# Nanobody variants against a GST N-terminal domain-containing protein

The target is a GST N-terminal domain-containing protein from Gammaproteobacteria.

Target sequence: MSENYTLYQYESCPFCYRVRLFLDEAGITLQLKDTMMDQGAFVELIRGGGSPTVPCLRIEDSSGDVRWLYESLDIIKFLKERKNQGNGFVD

Starting nanobody, numbered sequentially along its chain: QLQLVESGGGLVQAGGSLRLSCTASGSTAVIGWFRQGPGKEREFVAVIYQILDFTYYVDSVKGRFTISRDNAKNTLYLQMNSLKSEDTAVYYCAALTEENMSRLYWGKGTRVTVSS

Here is the predicted structure of the unmutated complex.
Amino acid sequence: MSENYTLYQYESCPFCYRVRLFLDEAGITLQLKDTMMDQGAFVELIRGGGSPTVPCLRIEDSSGDVRWLYESLDIIKFLKERKNQGNGFVD
Amino acid sequence: QLQLVESGGGLVQAGGSLRLSCTASGSTAVIGWFRQGPGKEREFVAVIYQILDFTYYVDSVKGRFTISRDNAKNTLYLQMNSLKSEDTAVYYCAALTEENMSRLYWGKGTRVTVSS
């Protein structure tokens, strides 16, 4: 099953760095949006997710349904489970 | 350790106005208002993103509510006009600091009741 991921974050955020480090070590590539420098990304986050905190992972399934997952450790746990289930990440 | 203290809540008739205040104990990068109505989830109302110098409102309050800030007093305001019964809620001030935009600080809330 193919899902699309976008990570809302900014470069100097330590908890965002924790997620990015995990992505690099796991070989996962996904879209990054910068909520500190990109007003549009900030609006997407608060309108869709309901909270301005980062990091936040936007998860879109094949049906087009979207969920917003907050907290760096929960994001890492989620992505680990997707990878362990043998679900490939599609570019 | 950012502390946020709200005031200005009360009972008001529909069509009336109220002004909420929130005094912050320190510097903020993002500061705004959330509310929680009876039996509802807490929802975003309005925010100031100070670094980008922009404001954003949930659609249901646009044109009726105005968020503003007095930098000298380190105080955030929410001017609420044309109040409706559905605006009845506990209003919370919430903020992010520049140092940690992963932790949202919350005030204890101020109750607004709009009677018909």

The structures and binding effects described here are all model predictions, and experiments might show something different.

## The CDR3 loop and the CDR2 region

Q: The binder's Ser102, in CDR3, rests against target Phe15 and hydrogen-bonds to the backbone of target Val54. What does Ser102 to Leu do?

A: Computed binding goes down sharply, and the starting design remains the parent sequence, on which the next variant is built. The variant cannot be placed reliably on the target. Leucine has no hydroxyl, so losing the hydrogen bond is a likely cause.

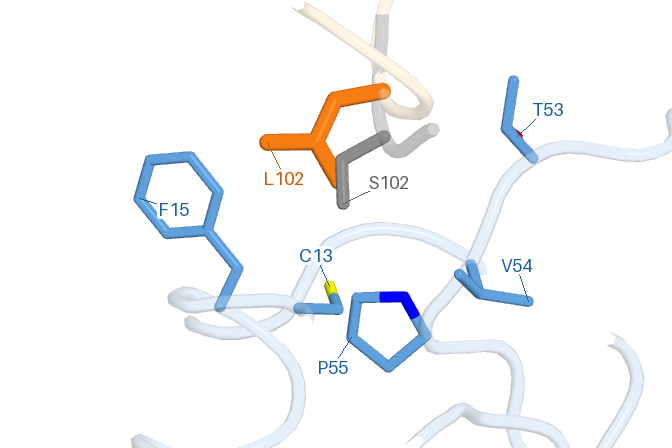
Ser102 to Leu, with the old side chain in gray, the new one in orange, and target residues including Phe15 and Val54 in blue. Here and below, any dashes link polar atoms that lie close in one sampled model; the discussion ignores those that don't recur across predictions.

Q: The binder's Phe54 lies against target Gln39, Phe42 and Val43, while its Asn100 only grazes target Phe15. What follows from Phe54 to Asn with Asn100 to Met?

A: There is a large drop in computed binding. No dependable bound structure emerges. A small, polar asparagine probably covers the target helix less well than a phenyl ring, though the methionine may share the blame.

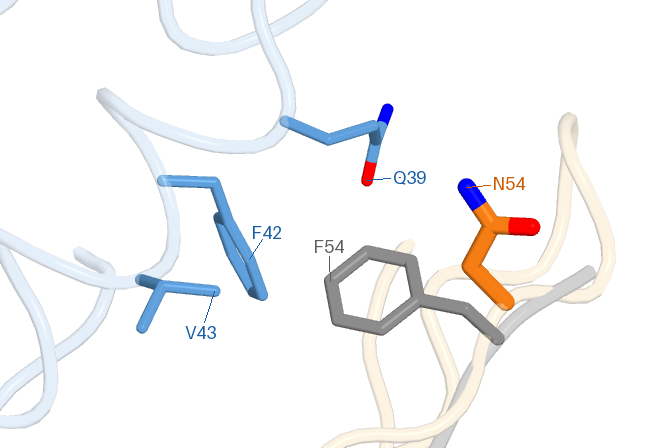
Phe54 to Asn beside target Gln39, Phe42 and Val43.

Q: Near Ser102 and its target partners Phe15 and Val54, the binder's Leu104 touches target Pro52. How do Ser102 to Asp and Leu104 to Asp fare together?

A: Computed binding falls far below that of the parent sequence. The new contacts are uncertain, but burying negative charges against nonpolar rings and backbone is likely to be costly.

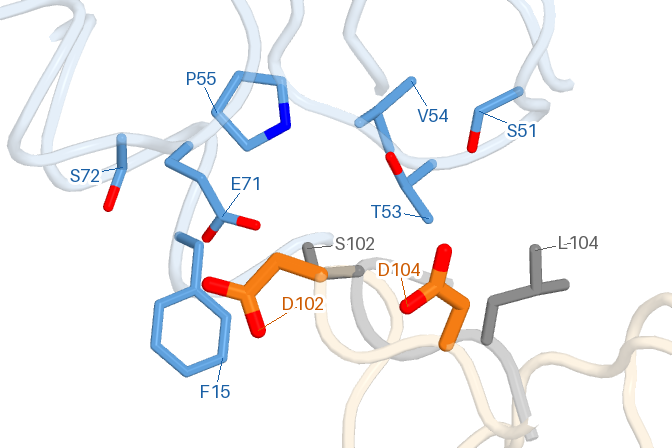
Ser102 to Asp and Leu104 to Asp, with target residues including Phe15, Thr53 and Val54.

Q: The binder's Leu52 touches target Gln39, and its Phe54 spans target Gln39, Phe42 and Val43. What about Leu52 to Phe with Phe54 to Thr?

A: Computed binding goes down. Phe52 reaches target Met36, Met37, Asp38 and Gln39, and a few contacts form elsewhere, but Thr54 keeps only target Gln39. The gains apparently fail to replace a ring over target Phe42 and Val43, although neither substitution is tested alone.

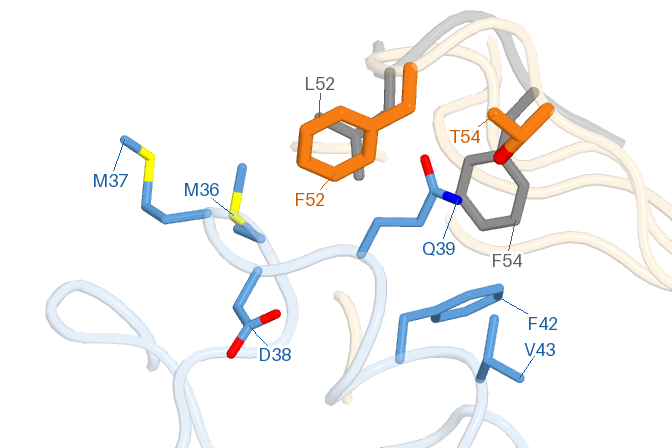
Leu52 to Phe and Phe54 to Thr, facing target Met36 through Gln39, Phe42 and Val43.

## CDR1 and the framework face

Q: The binder's Ala29, in CDR1, has no lasting contact with the target. Does Ala29 to Val matter?

A: Computed binding goes up, and this variant becomes the parent sequence. Val29 has no lasting contact either, but the binder's Tyr49 gains a hydrogen bond to the backbone of target Met36. The effect is presumably indirect, perhaps through a larger side chain settling the neighboring loops.

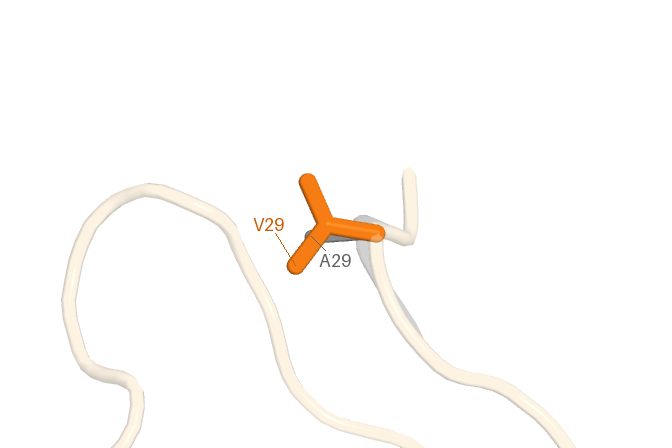
Ala29 to Val, with no target residue near enough to draw.

Q: In this parent sequence, the binder's Val47 meets target Ile46. What is the effect of Val47 to Tyr?

A: It sends computed binding down steeply. The variant has no reliable placement, so the cause is unclear, but tyrosine may be too bulky for a spot where a compact hydrophobic side chain meets the target helix.

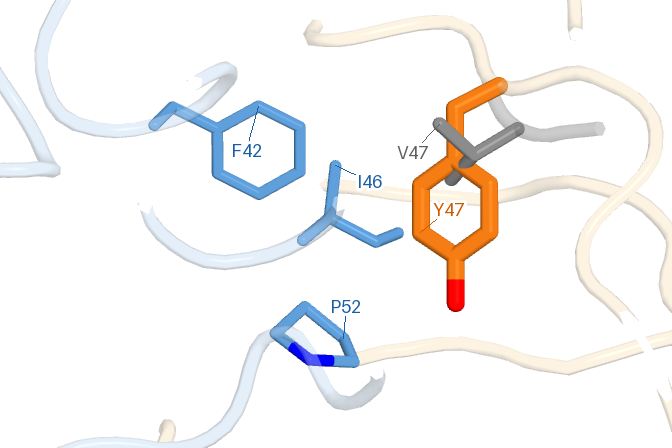
Val47 to Tyr near target Phe42, Ile46 and Pro52.

## Contacts along the target's helix and loop

Q: The binder's Tyr56 lies along target Val43, Ile46 and Arg47, hydrogen-bonding to the last. Its Leu96 touches target Pro52, and its Ser102 engages target Phe15 and Val54. What happens with Tyr56 to Lys, Leu96 to Tyr and Ser102 to Leu?

A: Computed binding goes down a long way, with no trustworthy structure to inspect. Lysine could be repelled by target Arg47, but Ser102 to Leu is very damaging alone, so this variant says little about the other two substitutions.

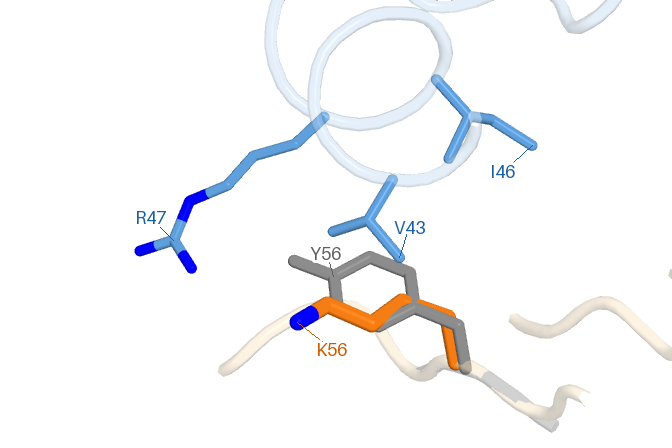
Tyr56 to Lys, laid onto the parent sequence's pose beside target Val43, Ile46 and Arg47.

Q: What if Leu104 to Asp, at the binder's contact with target Pro52, is made on its own?

A: The loss in computed binding is large, and the binding geometry becomes uncertain. This substitution is therefore harmful even with Ser102 intact. Proline's nonpolar ring probably suits leucine far better than a carboxylate, which would have to shed water to sit there.

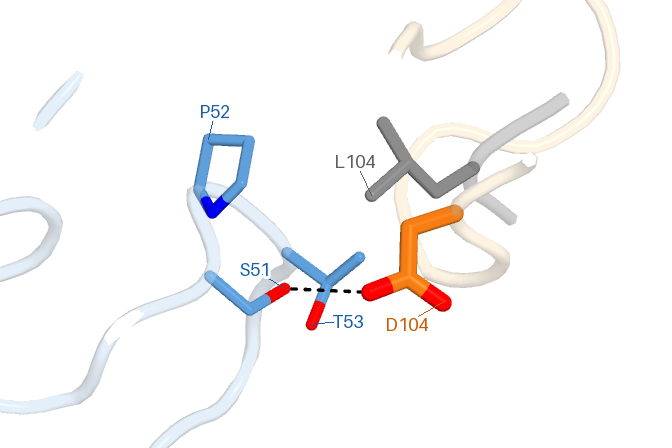
Leu104 to Asp next to target Ser51, Pro52 and Thr53.

## Around target Met36 and Phe15

Q: The binder's Tyr49 touches target Met36 and Phe42 and hydrogen-bonds to the Met36 backbone, while its Arg103 brushes target Thr53. How does Tyr49 to Asn with Arg103 to Pro turn out?

A: Computed binding declines. Asn49 retains only target Phe42, and Pro103 makes no lasting contact. The binder's Leu52 picks up target Met36, but its Ser102 loses the hydrogen bond to target Val54. Asparagine may be too short, and proline may distort CDR3.

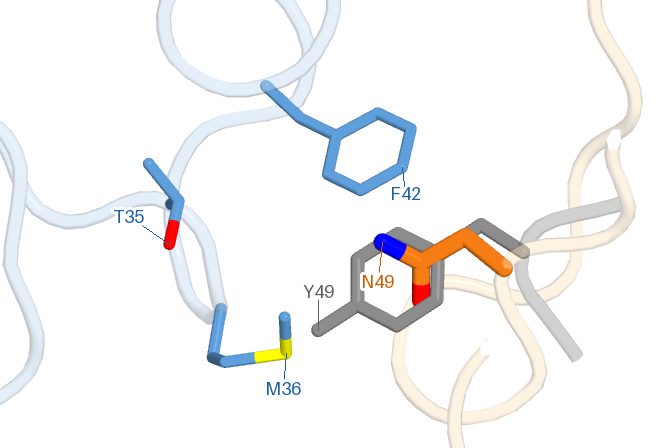
Tyr49 to Asn with target Thr35, Met36 and Phe42.

Q: The binder's Leu52 and Phe54 share target Gln39, and Phe54 also covers target Phe42 and Val43. What comes of Leu52 to Tyr with Phe54 to Trp?

A: The pair lowers computed binding. Tyr52 hydrogen-bonds to the backbone of target Met36, while Trp54 touches target Asp38, Gln39 and Phe42 but not Val43. Thr54 also misses that valine, which suggests that phenylalanine fits the helix best, though position 54 never changes alone.

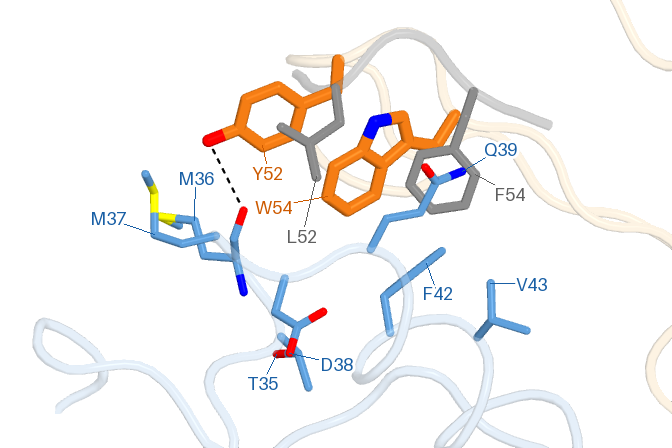
Leu52 to Tyr and Phe54 to Trp among target residues including Met36, Gln39, Phe42 and Val43.

Q: The binder's Tyr49 meets target Met36 and Phe42, its Ser102 meets target Phe15 and Val54, and its Arg103 skims target Thr53. What do Tyr49 to Phe, Ser102 to Asp and Arg103 to Lys do?

A: Computed binding goes down heavily. Phe49 touches target Thr35, Met36 and Phe42, Asp102 stays against target Phe15, and Lys103 still skims target Thr53. Neither position 49 nor 102 keeps its hydrogen bond to the target backbone, a plausible reason for the loss.

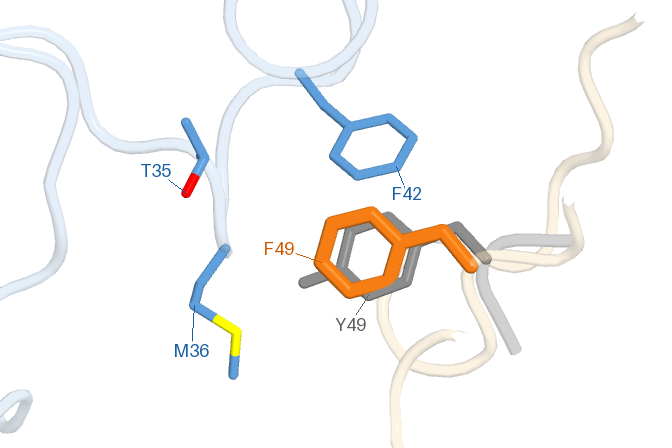
Tyr49 to Phe alongside target Thr35, Met36 and Phe42.

Q: The binder's Asn100 lightly touches target Phe15, and its Ser102 contacts both that ring and the backbone of target Val54. Where does Asn100 to Lys with Ser102 to Val lead?

A: It leads to much lower computed binding. Lys100 has no stable partner, and Val102 keeps target Phe15 without the hydrogen bond. A new salt bridge between the binder's Arg103 and target Glu71 does not rescue the variant. The missing serine hydroxyl is again a likely cause.

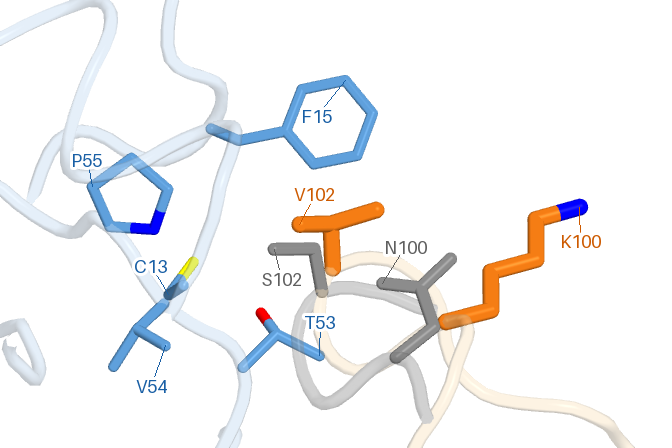
Asn100 to Lys and Ser102 to Val, with target residues including Cys13, Phe15 and Val54.

Q: The binder's Tyr49 hydrogen-bonds to target Met36 and leans on Phe42, whereas its Gln50 has no regular target partner. How does the design respond to Tyr49 to His with Gln50 to Arg?

A: Computed binding rises, making this the parent sequence. His49 keeps target Met36 and Phe42 and hydrogen-bonds to the backbone of target Thr35. The binder's Leu52 and Met101 now reach target Met36, although its Lys62 nears the like charge of target Arg47. A smaller ring that still donates a hydrogen bond may let its neighbors close in, but the two substitutions are not separated here.

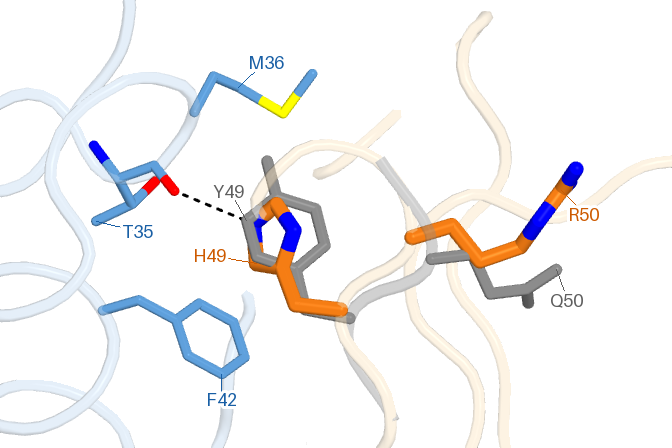
Tyr49 to His and Gln50 to Arg near target Thr35, Met36 and Phe42.

## The interface rim and the backbone hydrogen bonds

Q: The binder's Arg50 and Thr55 lack lasting target contacts, and its Glu98 just reaches target Tyr10. What results from Arg50 to Gln, Thr55 to Ser and Glu98 to Val?

A: Computed binding goes up, and all three pass into the parent sequence, so Arg50 is evidently dispensable. Gln50 and Ser55 have no lasting contacts, and Val98 only grazes target Tyr10. Elsewhere, the binder's Leu52 adds target Asp38 and its Leu104 adds target Thr53. Contacts at the substituted positions do not explain the gain.

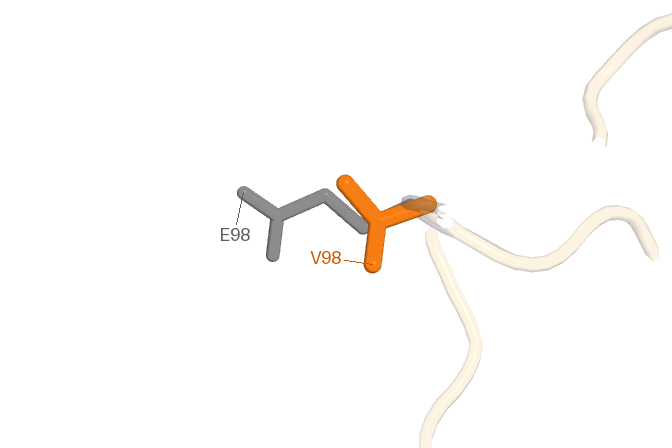
Glu98 to Val, with no target residue close enough to be shown.

Q: The binder's Arg103 makes only glancing contact with target Thr53. What does Arg103 to Pro do by itself?

A: Computed binding drops by a wide margin. Pro103 has no lasting contact, and the binder's Met101 loses its backbone hydrogen bond with target Val54. Its Ser102 also leaves target Phe15, and its Leu52 leaves target Asp38. Proline restricts backbone geometry and probably pulls CDR3 out of alignment.

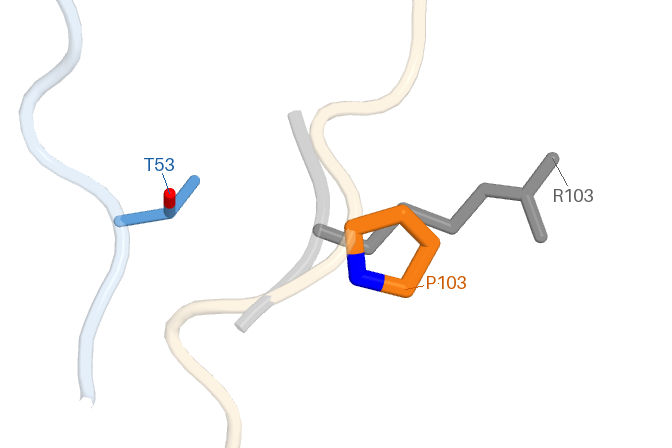
Arg103 to Pro beside target Thr53.

Q: The binder's His49 touches target Met36 and Phe42, and its Ser102 touches target Phe15. They hydrogen-bond to the target backbone at Thr35 and Val54, respectively. What about His49 to Leu with Ser102 to Phe?

A: Computed binding goes down, leaving the parent sequence unchanged. Leu49 and Phe102 keep the nonpolar contacts but lose both hydrogen bonds, which probably accounts for the decline. The contacts do not make clear why it is milder than in the other variants lacking Ser102.

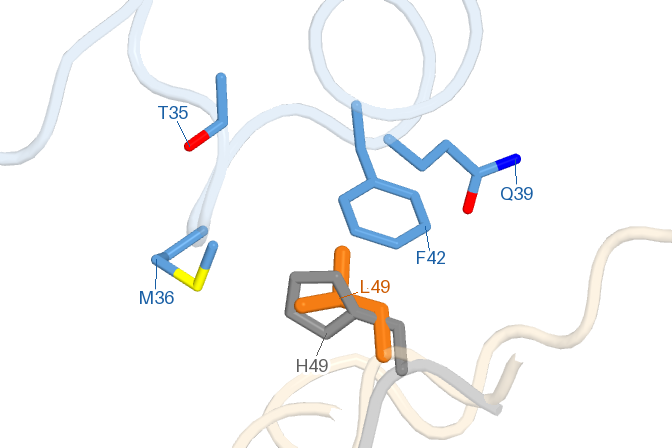
His49 to Leu with target Thr35, Met36, Gln39 and Phe42.

## The interface as a whole

The best design carries Ala29 to Val, Tyr49 to His, Thr55 to Ser and Glu98 to Val. Its computed binding is far above that of the start, and its interface is predicted with confidence.

Its sequence is: QLQLVESGGGLVQAGGSLRLSCTASGSTVVIGWFRQGPGKEREFVAVIHQILDFSYYVDSVKGRFTISRDNAKNTLYLQMNSLKSEDTAVYYCAALTVENMSRLYWGKGTRVTVSS

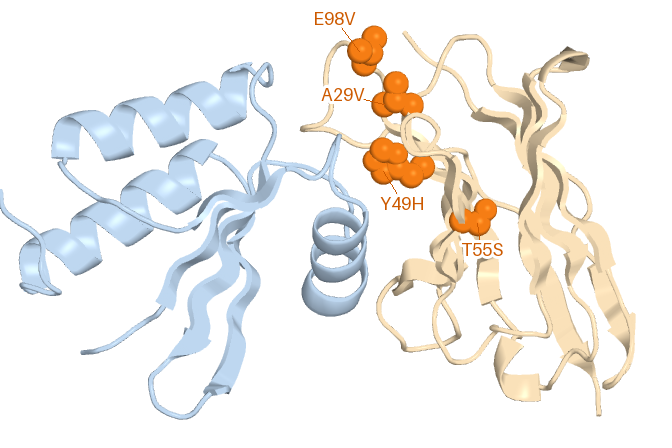
The whole final complex, with the target in pale blue, the binder in pale orange and side chains that differ from the start as orange spheres.

The predictions favor a largely hydrophobic binder surface held in place by hydrogen bonds to the target backbone. In CDR3, Met101 and Ser102 bond to target Val54, while Leu96 and Leu104 cover target Pro52. At binder position 49, the favored side chain is a ring that can donate a hydrogen bond, histidine in the best design.

Along the target helix from Gln39 to Arg47, the favored binder has aromatic Phe54 and Tyr56 and a compact Val47. Its Phe44 meets target Ile46 and its Asp59 forms a salt bridge with target Arg47, though neither is varied. Positions without direct contact can also help, as the binder's Val29 shows.

The predictions argue against replacing the binder's Ser102, or placing tyrosine at 47, proline at 103 or aspartate at 104. Less directly, they also disfavor giving up Phe54 or trading a hydrogen bond to the target backbone for more nonpolar contact.